Editing a minibinder against a zinc-binding dehydrogenase from Pseudomonadota

Target sequence: MELASFPCAFTAAEGMIQRVRLGAERVLITGASGGVGSAAVQLAKRRGAHVTAVTSPAKADDLKALGADAALNRDDALPEIAFDVVLDLVGGPRWPALLEALAVRGRYVTSGAIAGPIVELDLRTLYLKDLTLIGSTRQAPKVFTDLVGYIERGEIRPVLAESYKLRELRAALEAFLEKAHMGKIGIEVAG

Starting binder: DEREEEIRRLAERAIKIFKKYGDSADGKMAILIAYEFIYEFGENSEFAEEAMRELAEAVLKNR

Modelled complex:
Amino acid sequence: MELASFPCAFTAAEGMIQRVRLGAERVLITGASGGVGSAAVQLAKRRGAHVTAVTSPAKADDLKALGADAALNRDDALPEIAFDVVLDLVGGPRWPALLEALAVRGRYVTSGAIAGPIVELDLRTLYLKDLTLIGSTRQAPKVFTDLVGYIERGEIRPVLAESYKLRELRAALEAFLEKAHMGKIGIEVAG
Amino acid sequence: DEREEEIRRLAERAIKIFKKYGDSADGKMAILIAYEFIYEFGENSEFAEEAMRELAEAVLKNR
Repeated sequence: MELASFPCAFTAAEGMIQRVRLGAERVLITGASGGVGSAAVQLAKRRGAHVTAVTSPAKADDLKALGADAALNRDDALPEIAFDVVLDLVGGPRWPALLEALAVRGRYVTSGAIAGPIVELDLRTLYLKDLTLIGSTRQAPKVFTDLVGYIERGEIRPVLAESYKLRELRAALEAFLEKAHMGKIGIEVAG
Repeated sequence: DEREEEIRRLAERAIKIFKKYGDSADGKMAILIAYEFIYEFGENSEFAEEAMRELAEAVLKNR
């Protein structure tokens, strides 16, 4: 079975949230106007979190409509010791400020590095604040089944900005069925 | 096995959402989640192929 990959922004976002075990806590989400980031805003709000979104000024109202409690521009100074959790999609040269913004025993998770994958880590910040840093790339089966459950129970209403992905998905499904059908025809003729 | 049952059940759940909501965000999202699950965990099994076929038939019938 040869299929194209169509990763969903919501599975990446839910995966980060489950890995950090986000509850009704203070969360900072970088890259919040992107697909994964905006999904993360909704999923964090589902958990009762206080959501601060880092975004462009043009997108701040959109993210507040999705549930963000506050929005910061990407160039704004971050409040220190203000967040229990950081969900980071950006990385880049301002990354150290994210750790300063975490409270003692805070948790950080990343699944993207839009501004660059190489960052400076002062180990003293990590161990003196008892921080936890987590990577996230491949999601456990539970992430998928939980997300479908959220939809079934009306606990979220996804805003899907990827309509062209559905067109490509339909094309891939058509190709899949054509191959399966041709395989059945070949077996019947040969056999 | 347990993985094959997870795949079949998730596909069924996604199809039910899609039949109810169609091309809405809820329906599209459910299909994308199920597709990704089968892609990541199906390992070319016969159950994965059957689940993908059922998903495809449901999506392509609902125009």

All structures here were computed, as was every verdict on whether an edit strengthened, weakened or preserved binding; nothing was measured.

The first variant had leucine in place of Met29 and glutamine in place of Arg63, and its predicted affinity increased. In the binder's second helix, Leu29 kept methionine's contacts with the target's Phe10, Ile151 and Pro158 and added Leu160, so a branched side chain may suit this greasy patch. At the binder's tail, Gln63 only grazed the target's Arg170, though removing a positive charge nearby could also have helped. Both edits were carried forward.

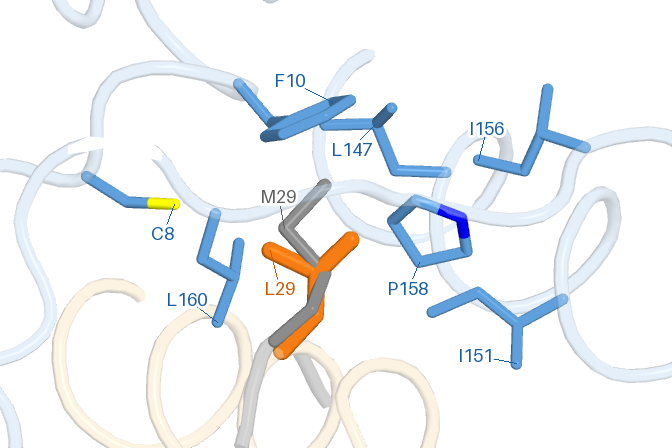
Leucine in place of Met29 near the target's Phe10, Ile151, Pro158 and Leu160, with the old side chain gray, the new one orange and target residues blue. Throughout, dashed lines are the polar contacts of just the one model drawn; the discussion ignores those that don't recur across predictions.

With tryptophan in place of Phe37 and phenylalanine in place of Leu60, the binder was less likely to bind, by the model. Trp37, in the second helix, reached only the same target residues as before, Pro141 and Phe144. Phe60, in the third, traded the target's Leu173 for Arg170, and binder Asp23 lost its salt bridge to that arginine. The extra bulk apparently bought little.

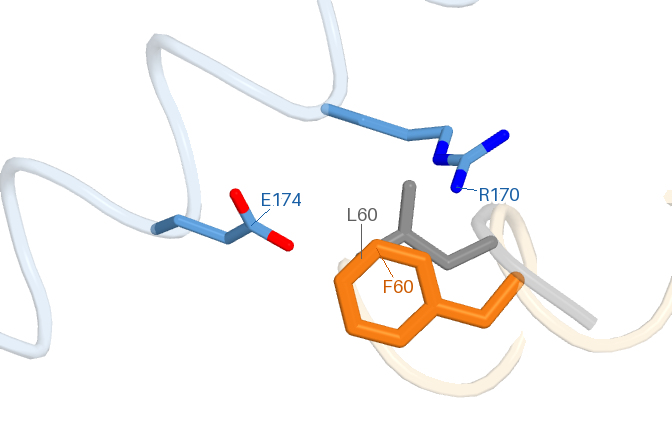
Phenylalanine in place of Leu60 beside the target's Arg170 and Glu174, with the old binder overlaid on the new pose.

Lysine in place of Leu32 and arginine in place of Phe41 gave a variant inferior by the score. Both sit in the second helix. Leu32 had rested against the target's Leu169, whereas lysine merely brushed Phe6 and Pro7; Arg41 kept the target's Pro141 but lost Phe144. Charged groups are costly to strip of water, which probably made them poor substitutes on these nonpolar surfaces.

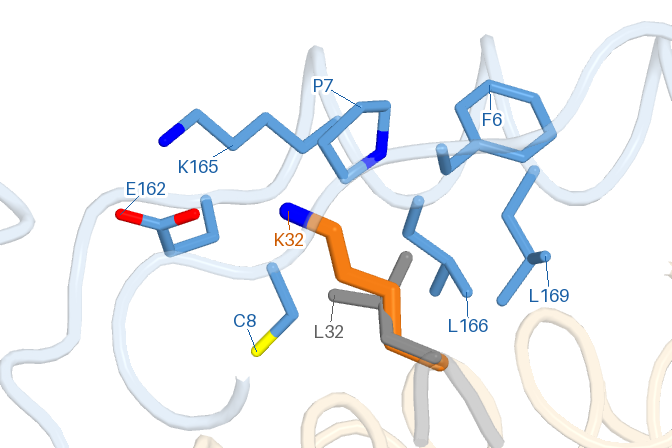
Lysine in place of Leu32, with the target's Phe6, Pro7 and Leu169.

Next came glutamate in place of Asp26 and lysine in place of Leu60, and predicted affinity increased. One carbon longer than aspartate, Glu26 in the second helix stayed against the target's Ile151 and Pro158 and gained a salt bridge to Arg157. Lys60 left the target's Leu173 and Glu174 for Arg170, an unpromising like-charge pairing. The new bridge was the more obvious explanation, though it was not tested alone. This became the running best.

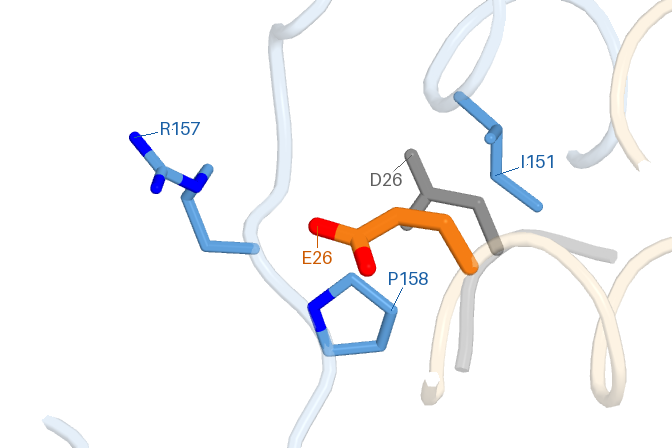
Glutamate in place of Asp26, with the target's Ile151, Arg157 and Pro158.

Tyrosine in place of Ala48 and histidine in place of Leu55, both in the third helix, decreased predicted affinity sharply. Leu55 had lain against the target's Leu173, and Ala48 had just reached Phe176. Neither replacement held a steady target contact, and the binder shifted its pose. A bulky ring and a polar one may have disrupted how this helix sat.

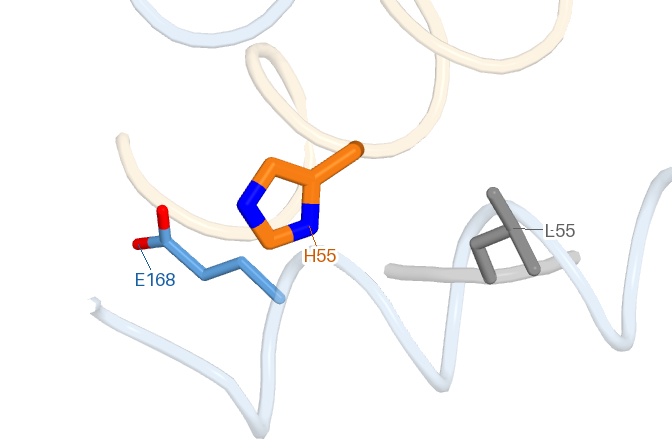
Histidine in place of Leu55, with the target's Glu168 and the old binder overlaid on the new pose.

The model judged a variant with tyrosine in place of Glu26 and alanine in place of Tyr35 less likely to bind. Tyr26 hydrogen-bonded to the backbone of the target's Ile156 but gave up the Arg157 salt bridge. In the second helix, Tyr35 had touched the target's Ala4, Ala172 and Leu173 and hydrogen-bonded to the Ala4 backbone; alanine was too short to do more than skim that area. Either loss could have been responsible.

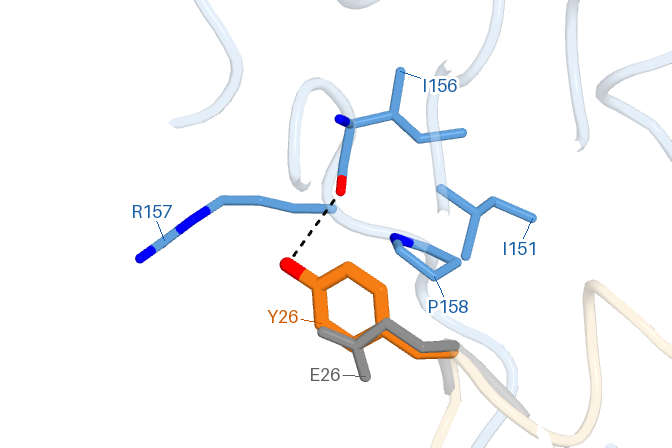
Tyrosine in place of Glu26, with the target's Ile151, Ile156, Arg157 and Pro158.

Glutamine in place of Leu29, together with phenylalanine in place of Tyr35, was inferior to the running best by the score. Gln29 exchanged the target's Leu160 for Ala161 and brought a polar amide against Phe10, Ile151 and Pro158, plausibly a poor match. Phe35 stayed on the target's Ala172 and Leu173 and added Phe176, but without a hydroxyl it lost the bond to Ala4.

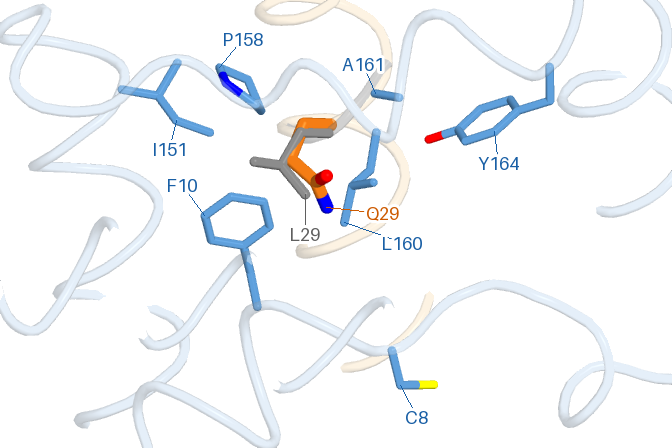
Glutamine in place of Leu29, with the target's Phe10, Ile151, Pro158, Leu160 and Ala161.

A variant carrying valine in place of Ala25 and glutamine in place of Ile33 was far less likely to bind, by the model, which could not place it with confidence. In the second helix, Ala25 had touched the target's Pro158 and Leu160, while Ile33 had nestled among Thr11, Phe144, Leu147 and Val148. An amide in that largely hydrophobic cluster seemed the likelier problem, although valine might also have crowded its site.

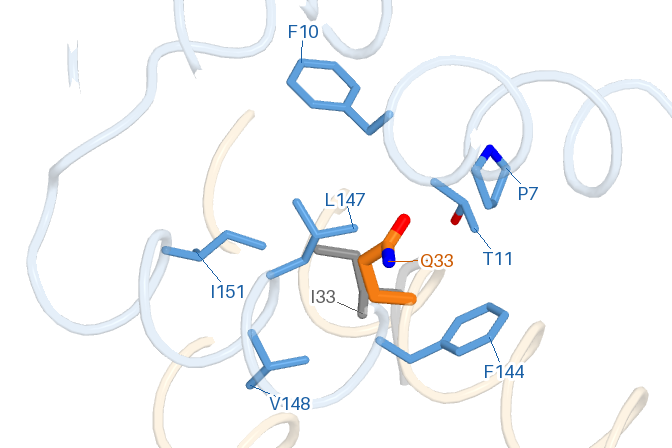
Glutamine in place of Ile33, with the target's Thr11, Phe144, Leu147 and Val148.

Predicted affinity hardly moved with proline in place of Ala25 and glutamine in place of Glu36. Pro25 kept both of alanine's contacts, and proline is often tolerated near the start of a helix. Further along, Gln36 retained the hydrogen bond to the target's Thr11 but lost the one to the Cys8 backbone, suggesting that the charge was dispensable. Neither edit was kept.

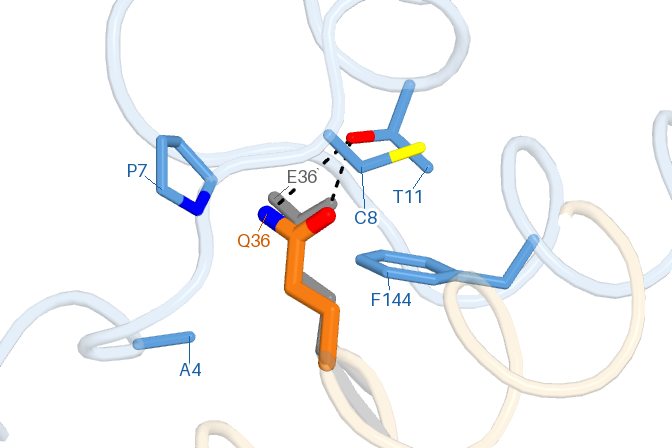
Glutamine in place of Glu36, with the target's Pro7, Cys8, Thr11 and Phe144.

Tyrosine in place of Phe41 and glutamine in place of Glu49 came out about level by the score. Tyr41 stayed on the target's Pro141, losing Phe144 but hydrogen-bonding to the Gln139 backbone. Gln49, in the third helix, kept the target's Ala180 and dropped a salt bridge to Lys184. The changes may have offset each other, or each mattered little. The running best stood.

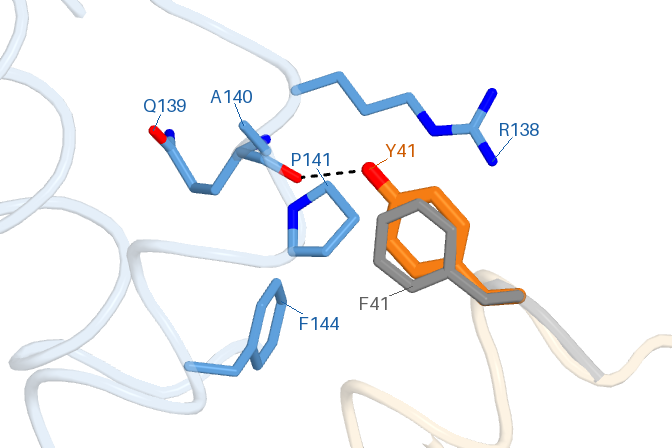
Tyrosine in place of Phe41, with the target's Gln139, Pro141 and Phe144.

Phenylalanine in place of Glu49 and glutamate in place of Lys60 left predicted affinity essentially unchanged and were not adopted. Phe49 touched the target's Ala180, again without the Lys184 bridge. Glu60 lay against the target's Arg170 but also near Glu174, swapping one like-charge neighbor for another. Flanked by opposite charges, this position may have had little preference for either sign.

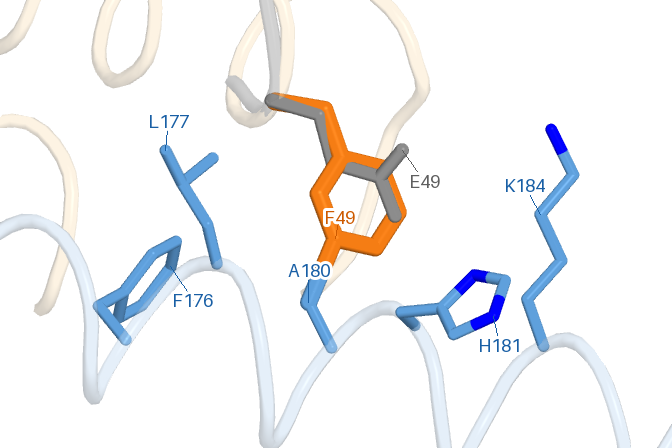
Phenylalanine in place of Glu49, with the target's Ala180 and Lys184.

Predicted affinity decreased with methionine in place of Arg13 and valine in place of Ala48. From the first helix, Arg13 had made a salt bridge to the target's Glu152 and a hydrogen bond to the Thr145 backbone. Methionine preserved only the packing against Val148 and Glu152. Val48 made fuller contact with the target's Phe176, and binder Lys16 took up a bridge to Glu152, but these apparently did not compensate.

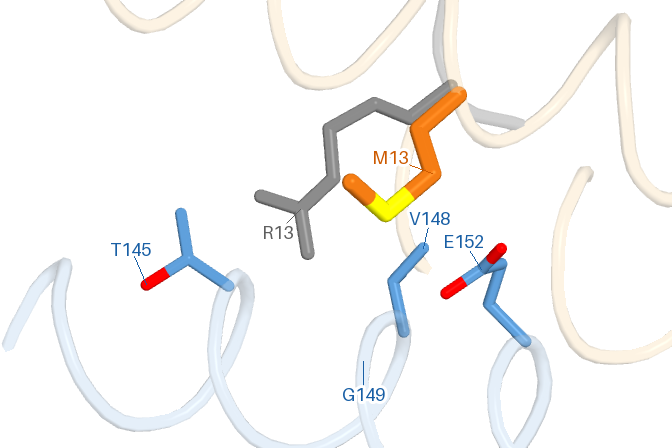
Methionine in place of Arg13, with the target's Thr145, Val148 and Glu152.

With glutamine in place of Glu6 and asparagine in place of Asp23, the binder was about as likely to bind, by the model, and the running best stayed. Position 6, in the first helix, still grazed the target's Pro141, and position 23, in the following loop, still leaned on Leu166. Neither acid had a salt bridge to the target to lose, which may explain the indifference.

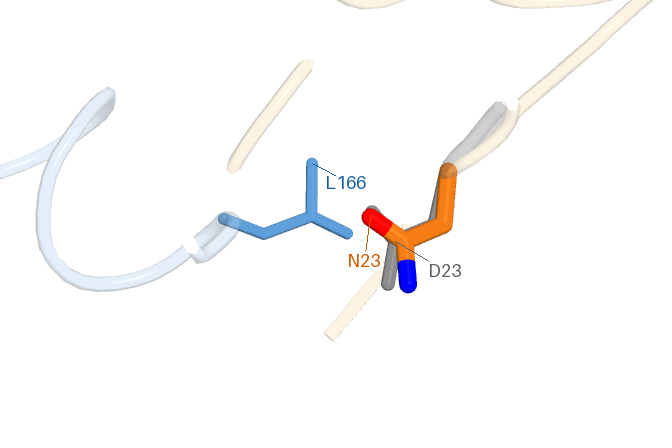
Asparagine in place of Asp23, beside the target's Leu166.

Lysine in place of Arg3 and phenylalanine in place of Tyr35 roughly tied by the score and were set aside. At the start of the first helix, Lys3 lost only a faint contact with the target's Pro141. Phe35 lacked the hydrogen bond but touched the target's Leu3, Ala4, Ala172, Leu173 and Phe176. The hydroxyl thus looked optional, pointing to Gln29 as the probable cause of the earlier decline with Phe35.

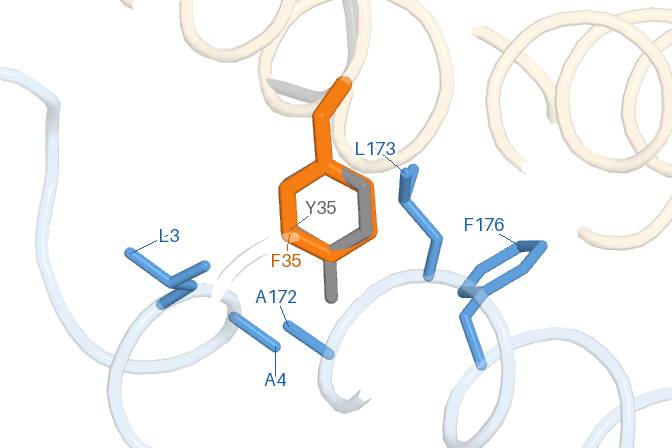
Phenylalanine in place of Tyr35, with the target's Leu3, Ala4, Ala172, Leu173 and Phe176.

Methionine in place of both Phe18 and Tyr39 made no clear difference to predicted affinity, so the aromatics stayed. Met18, in the first helix, kept the target's Leu166; Met39, in the second, kept Phe176 but lost Ala4. A flexible nonpolar chain seemed adequate at both sites.

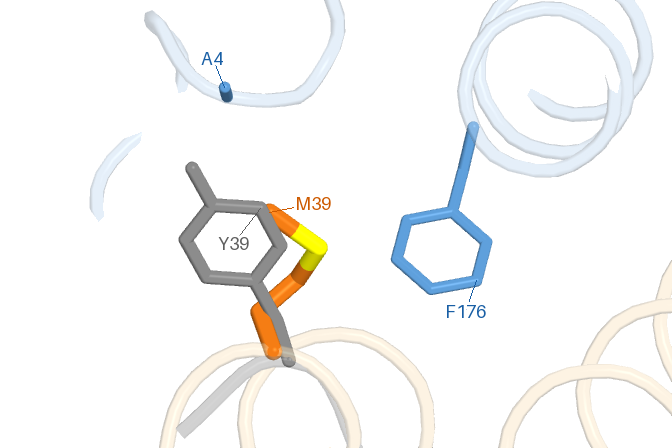
Methionine in place of Tyr39, with the target's Ala4 and Phe176.

Tyrosine in place of Ala30 and valine in place of Ile31, neighbors in the second helix, proved greatly inferior by the score. Where alanine had scarcely reached the target's Ile151, Tyr30 pressed against Val148, Ile151 and Glu152 and hydrogen-bonded to the Val148 backbone. However, binder Leu10 and Arg13 both lost the target's Thr145, as though the ring had wedged the first helix away. The shorter Val31 also loosened its hold on the target's Leu169.

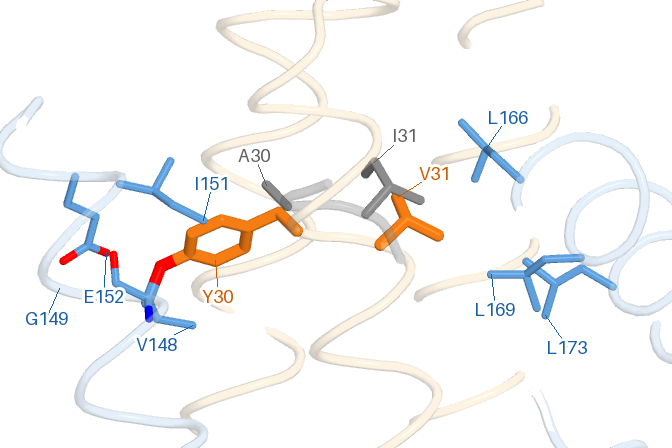
Tyrosine in place of Ala30 and valine in place of Ile31, with the target's Val148, Ile151, Glu152 and Leu169.

Glycine in place of Ala25 and phenylalanine in place of Leu29 made binding less likely, by the model. Gly25 lost the target's Leu160 and nearly lost Pro158, and glycine tends to destabilize helices. Phe29 traded the target's Leu160 for Leu147, while binder Glu26 slipped off Pro158 and Ile33 off Leu147. The larger ring may have displaced its neighbors.

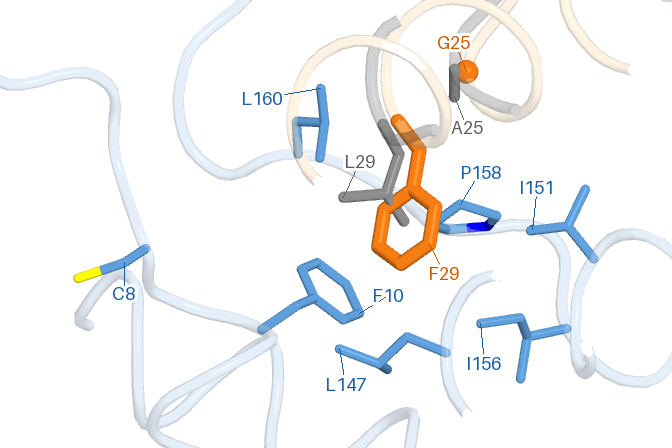
Phenylalanine in place of Leu29 and glycine in place of Ala25, with the target's Phe10, Leu147, Ile151, Pro158 and Leu160.

The best design overall was the fourth variant, carrying Glu26, Leu29, Lys60 and Gln63. It was far superior to the start by the score, with a confidently predicted interface.

Final binder: DEREEEIRRLAERAIKIFKKYGDSAEGKLAILIAYEFIYEFGENSEFAEEAMRELAEAVKKNQ

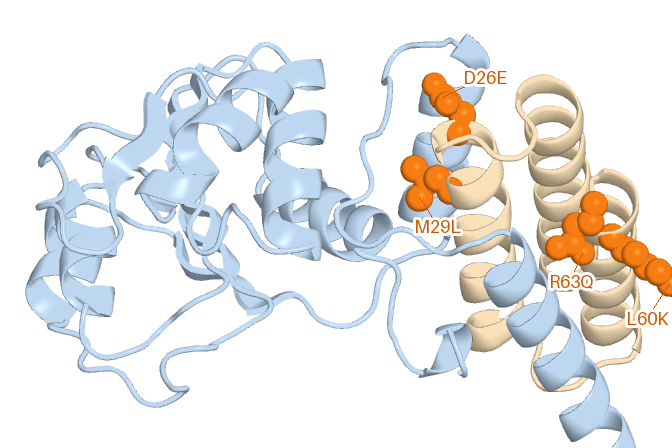
The final complex, with the target pale blue, the binder pale orange and side chains that differ from the start as orange spheres.

For this target, the predictions favor a largely nonpolar second helix: leucine at binder position 29 against the target's Phe10, Ile151 and Pro158, isoleucine at 33 against Phe144 and Val148, hydrophobic side chains at 31 and 32, and aromatic rings at 35, 37 and 41. Binder Leu55 adds cover for the target's Leu173. Around that core, they favor binder Arg13 paired with the target's Glu152 and binder Glu26 with Arg157, plus alanine at 30 and alanine or proline at 25. Binder positions 3, 6, 18, 23, 39 and 49 appear forgiving, as do an amide at 36 and either charge at 60. Since edits came in pairs, individual assignments remain inferences, but the predictions argue against polar or charged groups on the hydrophobic patches, trimming the ring at 35, and bulky rings at 29, 30 or 48.